Ribosome-binding factor A from Entomospira posed a problem of mixed chemistry: its surface set acidic and basic side chains beside exposed aliphatic and aromatic ones, so a binder had to cover nonpolar patches without stranding nearby charges. The starting design was a helical minibinder of 83 residues. All structures and changes in binding were computed, and none was confirmed by measurement.

Target sequence: MNTRRQQRLASTIEQTIMLAISQGEIKDPRVKSEIVITEIDLARDMSQVKVYVGSYLSKDELERAVEGLNSASGLMRSILGRVLQTKQTPRPIFIMDERLKEGFYLGKKIVQANRAAGITEEDVKKAQAEGFGQE

Starting binder sequence: MSAFEELEQIAKDFYKAKAEGKINKEEAKKYVYRLIEVGKKYGYTTRVELLEFRLEIASASKELQFMKVDVGLYQLFKIVANQ

The two are predicted to dock like this:
Amino acid sequence: MNTRRQQRLASTIEQTIMLAISQGEIKDPRVKSEIVITEIDLARDMSQVKVYVGSYLSKDELERAVEGLNSASGLMRSILGRVLQTKQTPRPIFIMDERLKEGFYLGKKIVQANRAAGITEEDVKKAQAEGFGQE
Amino acid sequence: MSAFEELEQIAKDFYKAKAEGKINKEEAKKYVYRLIEVGKKYGYTTRVELLEFRLEIASASKELQFMKVDVGLYQLFKIVANQ
């Protein structure tokens, strides 16, 4: 359908899943509260939703948490079905995202942006001396 | 100032303070509030709602609060990069 509706549905899905985890609705002991959703990818046909999960937990602990979440996929789909006002309730698929722990999301973007601009300390000093004052 | 430049400044401040060991749980919340203000300024309404929702969920640890800042930064940068 249109992009705005897809974004609203994805946001509702993210909030619903965050709340279910935080309130302990998922009883699997592998599912820890120290996890966050990093990305939602809702299929256009509403058949499934990929839910990317990150954490500062160890890789093994995060992997076990994702296994627990996927074991509870049916329960999670039922929770989504009570909230979504759609003909089809997507099946959630939880996917481990290790990038958060390594500072990947921001550190990589800042480094890549600086490299792409070709900016050096010398370039910054020279620009400042010539009246290049960026805030 | 652009949204990218505002987010970049927030990120620099956060990671510097984190690396220096100067952030407790309450200080980390200040960074989430700064992200919310950027989102409001540039009209990223859905992301603002999600950031506010994350603040309402209690954080058991300093580390969980840090993860909320990291994710908020990533998601806002992604929006800005796609404009």

Each step modified the working design, initially the starting binder, and was compared with it. Residues belong to the binder unless marked as the target's.

Predicted binding after R to Y at position 47 and E to A at position 49, both in helix 3, was worse than that of the working design. R47 had formed a salt bridge with target E14, whereas Y47 found no steady partner, and A49 only grazed target Q15. The pose shifted, and F53 and R54 each lost a contact. The missing charge pair may have contributed, and neither substitution was kept.

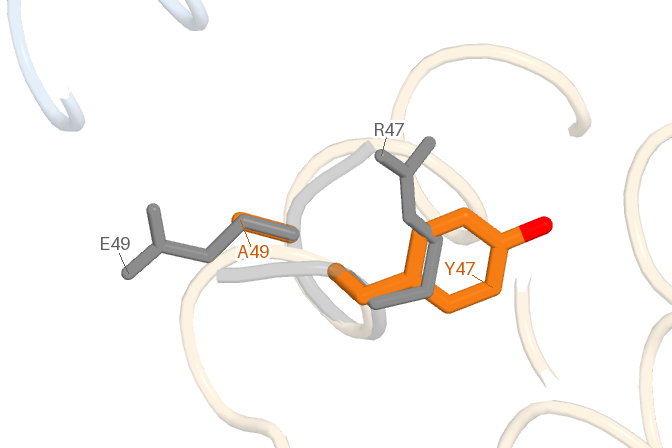
R to Y at position 47 and E to A at position 49, with no target residue near enough to draw; close-ups show old side chains in gray, new ones in orange and target residues in blue. Here and below, any dashes link polar atoms that lie close in one sampled model; the description keeps to bonds found in a majority of the models.

Step 2 combined F to Y at position 4, T to I at position 46, D to E at position 70 and Y to R at position 74, a probable improvement in the model. In a shifted pose, I46 lay against target Q7 and R8, where T46 had only brushed target S11, and E49 gained a salt bridge to target R8. E70 retained the hydrogen bond to target Y56, while Y4 made no steady contact. R74 gave up packing on target Y105 and K109 and approached the like charge of target R99. Better anchoring of helix 3 perhaps outweighed that repulsion, and all four were carried forward.

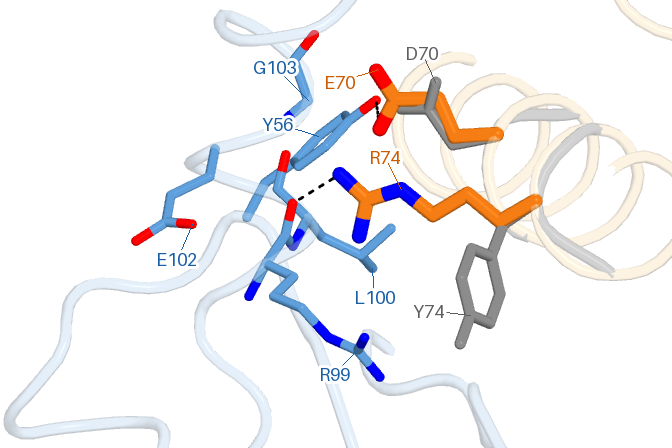
Y to R at position 74 and D to E at position 70, with target Y56, R99 and L100.

With F to E at position 66 and Q to R at position 75, both in helix 4, recognition was predicted to deteriorate. E66 still rested against target Y56. R75 kept the hydrogen bond to the backbone of target T38, adding another to target I37 and a salt bridge to target E14. These gains did not explain the decline, and the pair was dropped.

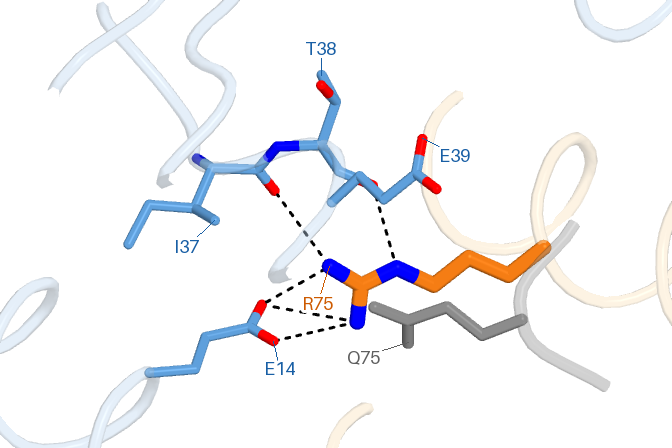
Q to R at position 75, with target E14, I37 and T38.

In the model, K to H at position 68 with Q to R at position 75 left binding about unchanged. H68 packed against target V36, where K68 had lacked a steady contact, and R75 again paired with target E14. The E49 salt bridge and the K18 hydrogen bond to target Y56 disappeared, possibly offsetting the gains. The working design stayed as it was.

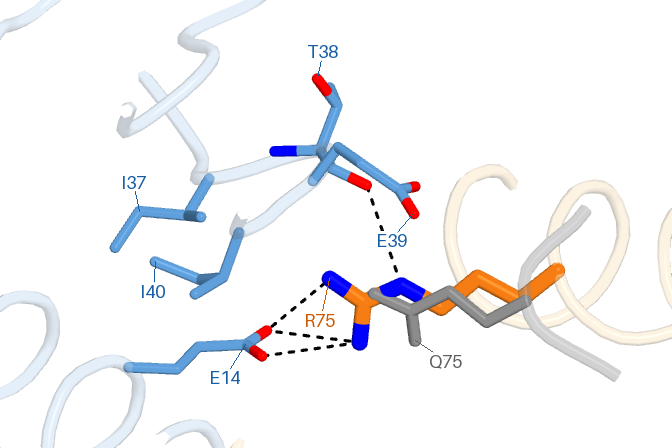
Q to R at position 75, with target E14, T38 and E39.

Computed binding after E to I at position 63 and Q to R at position 75 was far worse. E63, in helix 4, had lain against target Y56, but the variant could not be placed reliably, so its contacts were unknown. It was discarded.

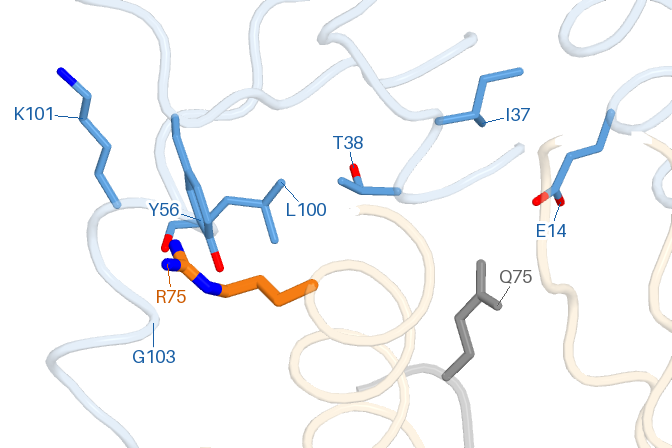
Q to R at position 75, overlaid on the earlier pose, with target E14, I37 and T38.

Step 6 paired R to H at position 54 with E to I at position 63, a probable large impairment in the model. The substitutions removed a salt bridge to target E14 and again altered a neighbor of target Y56. No dependable pose emerged, and the pair was rejected. Its overlap with step 5 cast suspicion on I63.

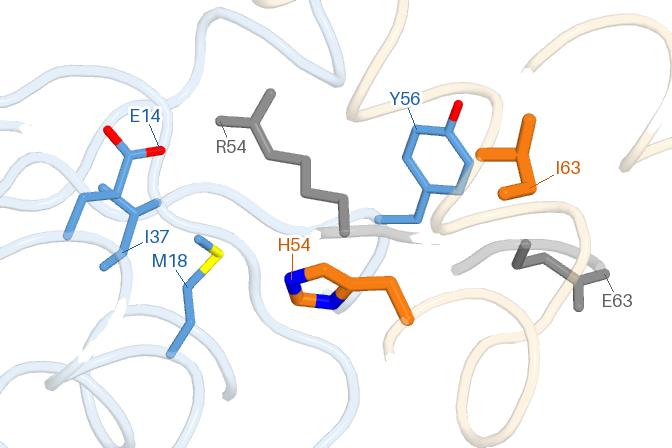
R to H at position 54 and E to I at position 63, overlaid on the earlier pose, with target E14, M18 and Y56.

With R to E at position 74 and K to L at position 78, recognition was expected to deteriorate sharply. An acid might have relieved the repulsion from target R99, but leucine could not replace the salt bridge between K78 and target E39. The binding mode was unresolved, leaving the cause uncertain, and neither was retained.

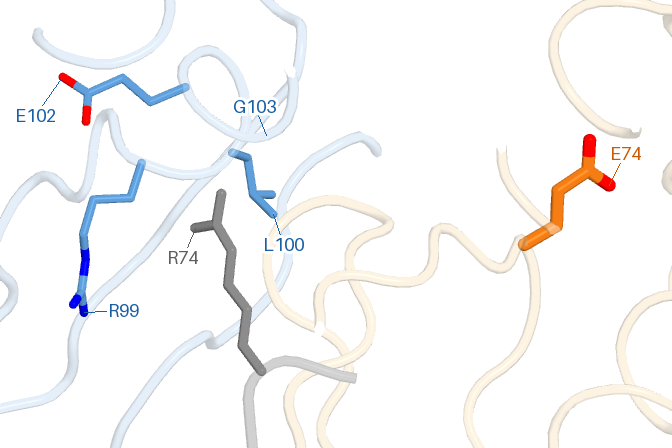
R to E at position 74, overlaid on the earlier pose, with target R99, L100 and E102.

F to E at position 66 with K to H at position 68 appeared in the model to leave the binder better at binding. E66 stayed against target Y56, H68 covered the nonpolar side chain of target V36, and E70 gained packing on target L100. Both were adopted. Each had fared less well alongside R75, suggesting that this arginine was a liability despite its salt bridge.

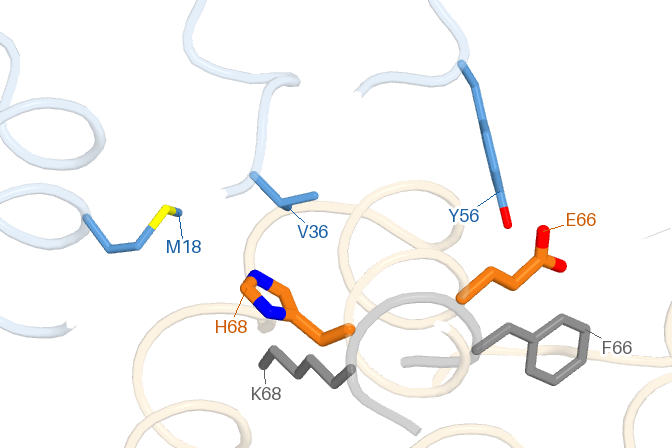
F to E at position 66 and K to H at position 68, with target M18, V36 and Y56.

Predicted binding after K to L at position 12, E to I at position 66, E to Y at position 70 and F to T at position 77 was worse. L12 lost the lysine's packing on target I110 and V111, and T77 scarcely reached target L106. I66 left target Y56, Y70 moved to target F104, and the hydrogen bonds from E70 and K18 to target Y56 both vanished. Stripping that tyrosine of partners plausibly hurt, and the set was dropped.

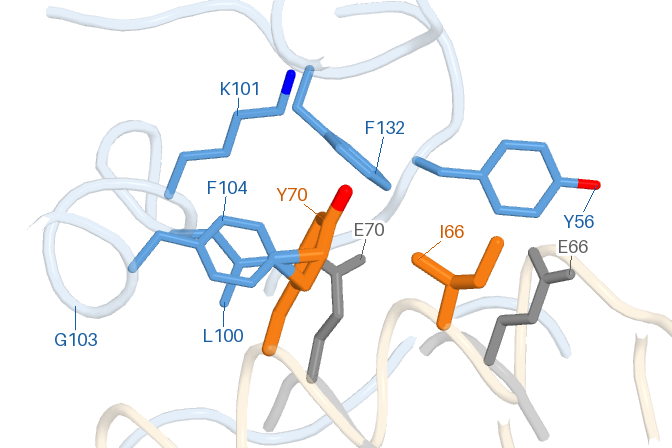
E to Y at position 70 and E to I at position 66, with target Y56, L100 and F104.

Step 10 made M to V at position 67 and V to M at position 71, a probable large impairment in the model. M67, in helix 4, had spanned target E34, V36, S55, Y56 and L100; the shorter valine missed target E34 and S55. M71 added target L100 to the existing contact with target T38, but the pose shifted. The methionine's reach apparently could not be relocated, and the swap was rejected.

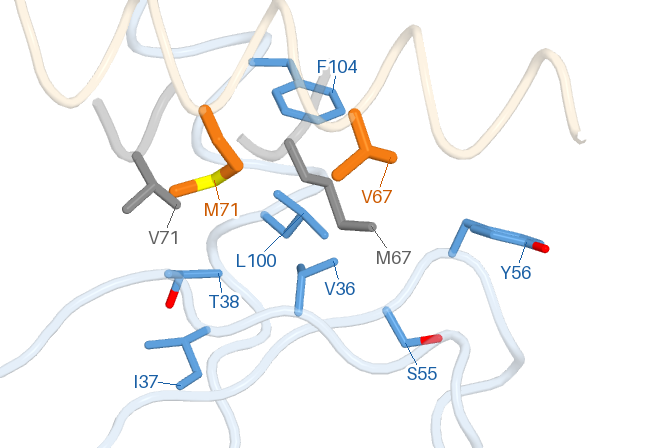
M to V at position 67 and V to M at position 71, with target V36, T38, S55, Y56 and L100.

With Y to H at position 15 and R to H at position 54, recognition was predicted to improve. In helix 1, H15 packed on target Y105, where Y15 had met target G107. H54 replaced the salt bridge to target E14 with a hydrogen bond and lay against target E14 and M18, a dual role suited to a polar ring. T45 gained a hydrogen bond to target R4, although E70 lost its bond to target Y56. Both were carried forward, which further implicated I63 in step 6.

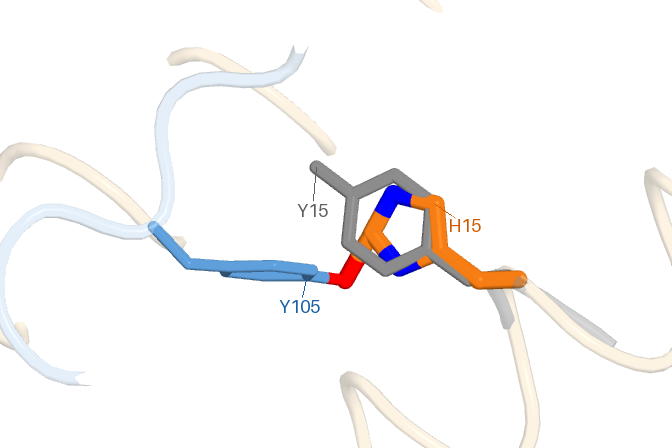
Y to H at position 15, with target Y105.

In the model, H to Y at position 15 with E to I at position 63 left the binder much worse at binding. Y15 met target F104 instead of target Y105, and I63 still touched target Y56. The pose shifted, giving R47 a salt bridge to target E14 but breaking the K18 and T45 hydrogen bonds. E63 may have helped orient K18 toward target Y56, as isoleucine could not. Neither was kept.

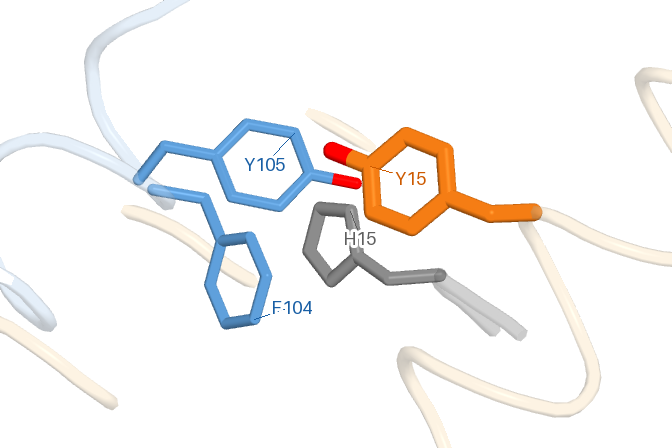
H to Y at position 15, with target F104 and Y105.

Computed binding after H to K at position 54 and Q to E at position 83 was far worse, with no trustworthy pose. Q83, at the binder's end, had made no steady contact, so losing the H54 ring against target E14 and M18 seemed the likelier cause. The pair was discarded.

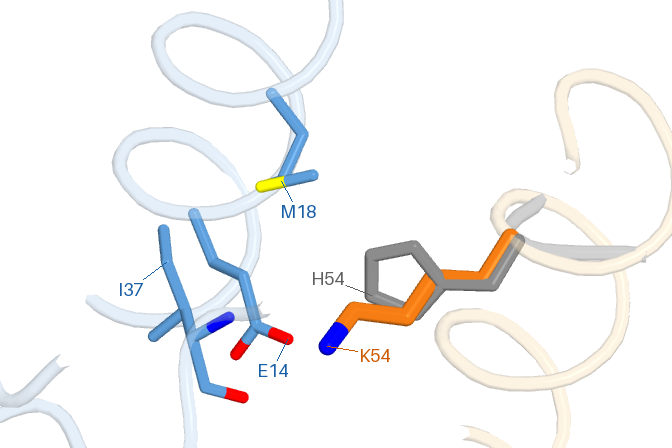
H to K at position 54, overlaid on the earlier pose, with target E14, M18 and I37.

Step 14 combined E to R at position 5, E to Q at positions 8 and 49, and M to R at position 67, a probable large impairment in the model. E5 had lacked a steady partner, and Q8 removed a like charge near target E121. However, Q49 forfeited the salt bridge to target R8, and R67 put a charge where methionine had met target V36, Y56 and L100. Either might have mattered, but the pose was undetermined. None was retained.

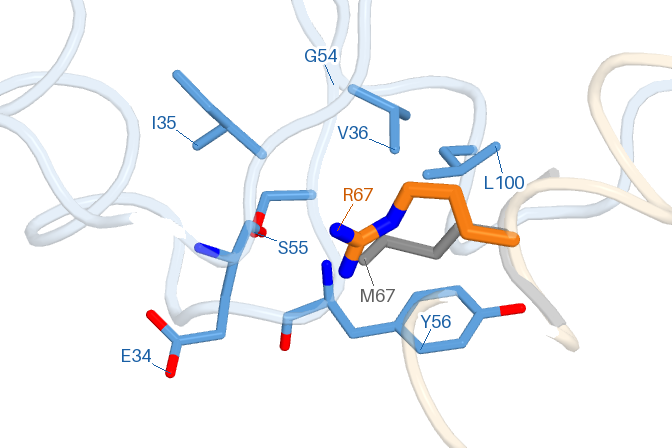
M to R at position 67, overlaid on the earlier pose, with target V36, Y56 and L100.

With E to D at position 8, L to F at position 50, E to Y at position 63 and M to L at position 67, recognition was expected to deteriorate greatly. D8 paired with target K108, and Y63 and L67 kept their predecessors' partners. However, F50 lost target S11, the pose shifted, and H54 no longer hydrogen-bonded to target E14. These changes only partly explained so large a decline, and the set was dropped.

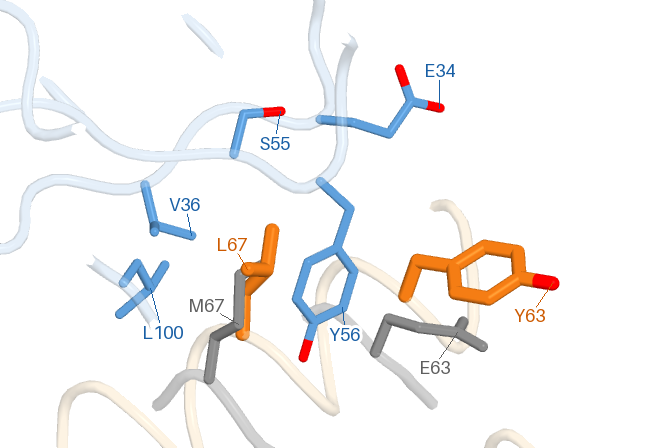
M to L at position 67 and E to Y at position 63, with target V36, Y56 and L100.

F to V at position 53 with Q to L at position 75 appeared in the model to leave the binder far worse at binding. Valine offered less surface than the ring that had covered target Q15, and a leucine side chain could not hydrogen-bond to the backbone of target T38. No reliable complex was available to test either explanation, and both were rejected.

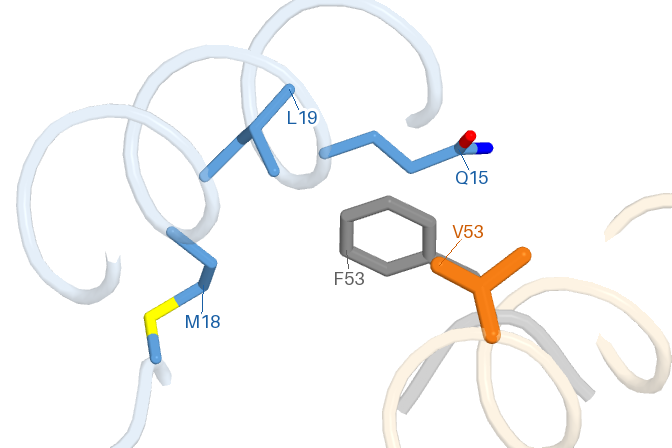
F to V at position 53, overlaid on the earlier pose, with target Q15, M18 and L19.

The best design overall came from step 11 and carried Y4, H15, I46, H54, E66, H68, E70 and R74. It had a confidently modelled interface and was predicted to bind far better than the starting binder.

Final binder sequence: MSAYEELEQIAKDFHKAKAEGKINKEEAKKYVYRLIEVGKKYGYTIRVELLEFHLEIASASKELQEMHVEVGLRQLFKIVANQ

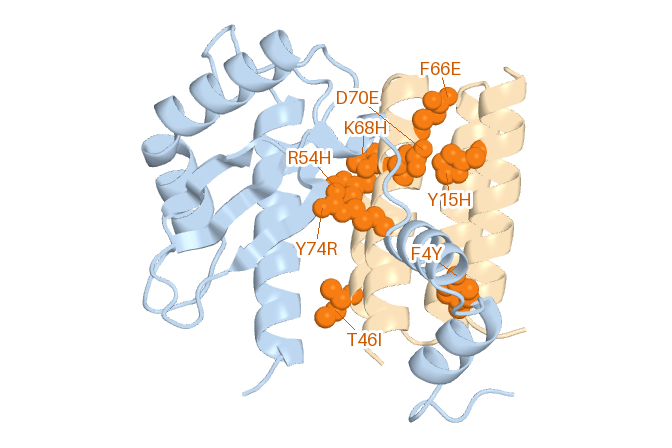
The whole final complex, with the target in pale blue, the binder in pale orange and side chains that differ from the start as orange spheres.

Because substitutions were always combined, individual preferences remained inferences. Along binder helix 3, the predictions favored nonpolar I46, L50 and F53 against the target helix running from R4 to Q15, an acid at position 49 facing target R8, and histidine at position 54 beside target E14 and M18. Along helix 4, they favored a long, unbranched M67 across target V36, Y56 and L100, with H68 on target V36 and compact V71 on target T38. Polar residues completed the interface: K18 and E63 at target Y56, H15 at target Y105, neutral Q75 at the backbone of target T38, and K78 opposite target E39. R74 paired with target D97 despite the nearby target R99. The predictions argued against replacing M67, putting isoleucine or tyrosine at position 63, putting arginine or leucine at position 75, and giving up polar anchors for nonpolar side chains.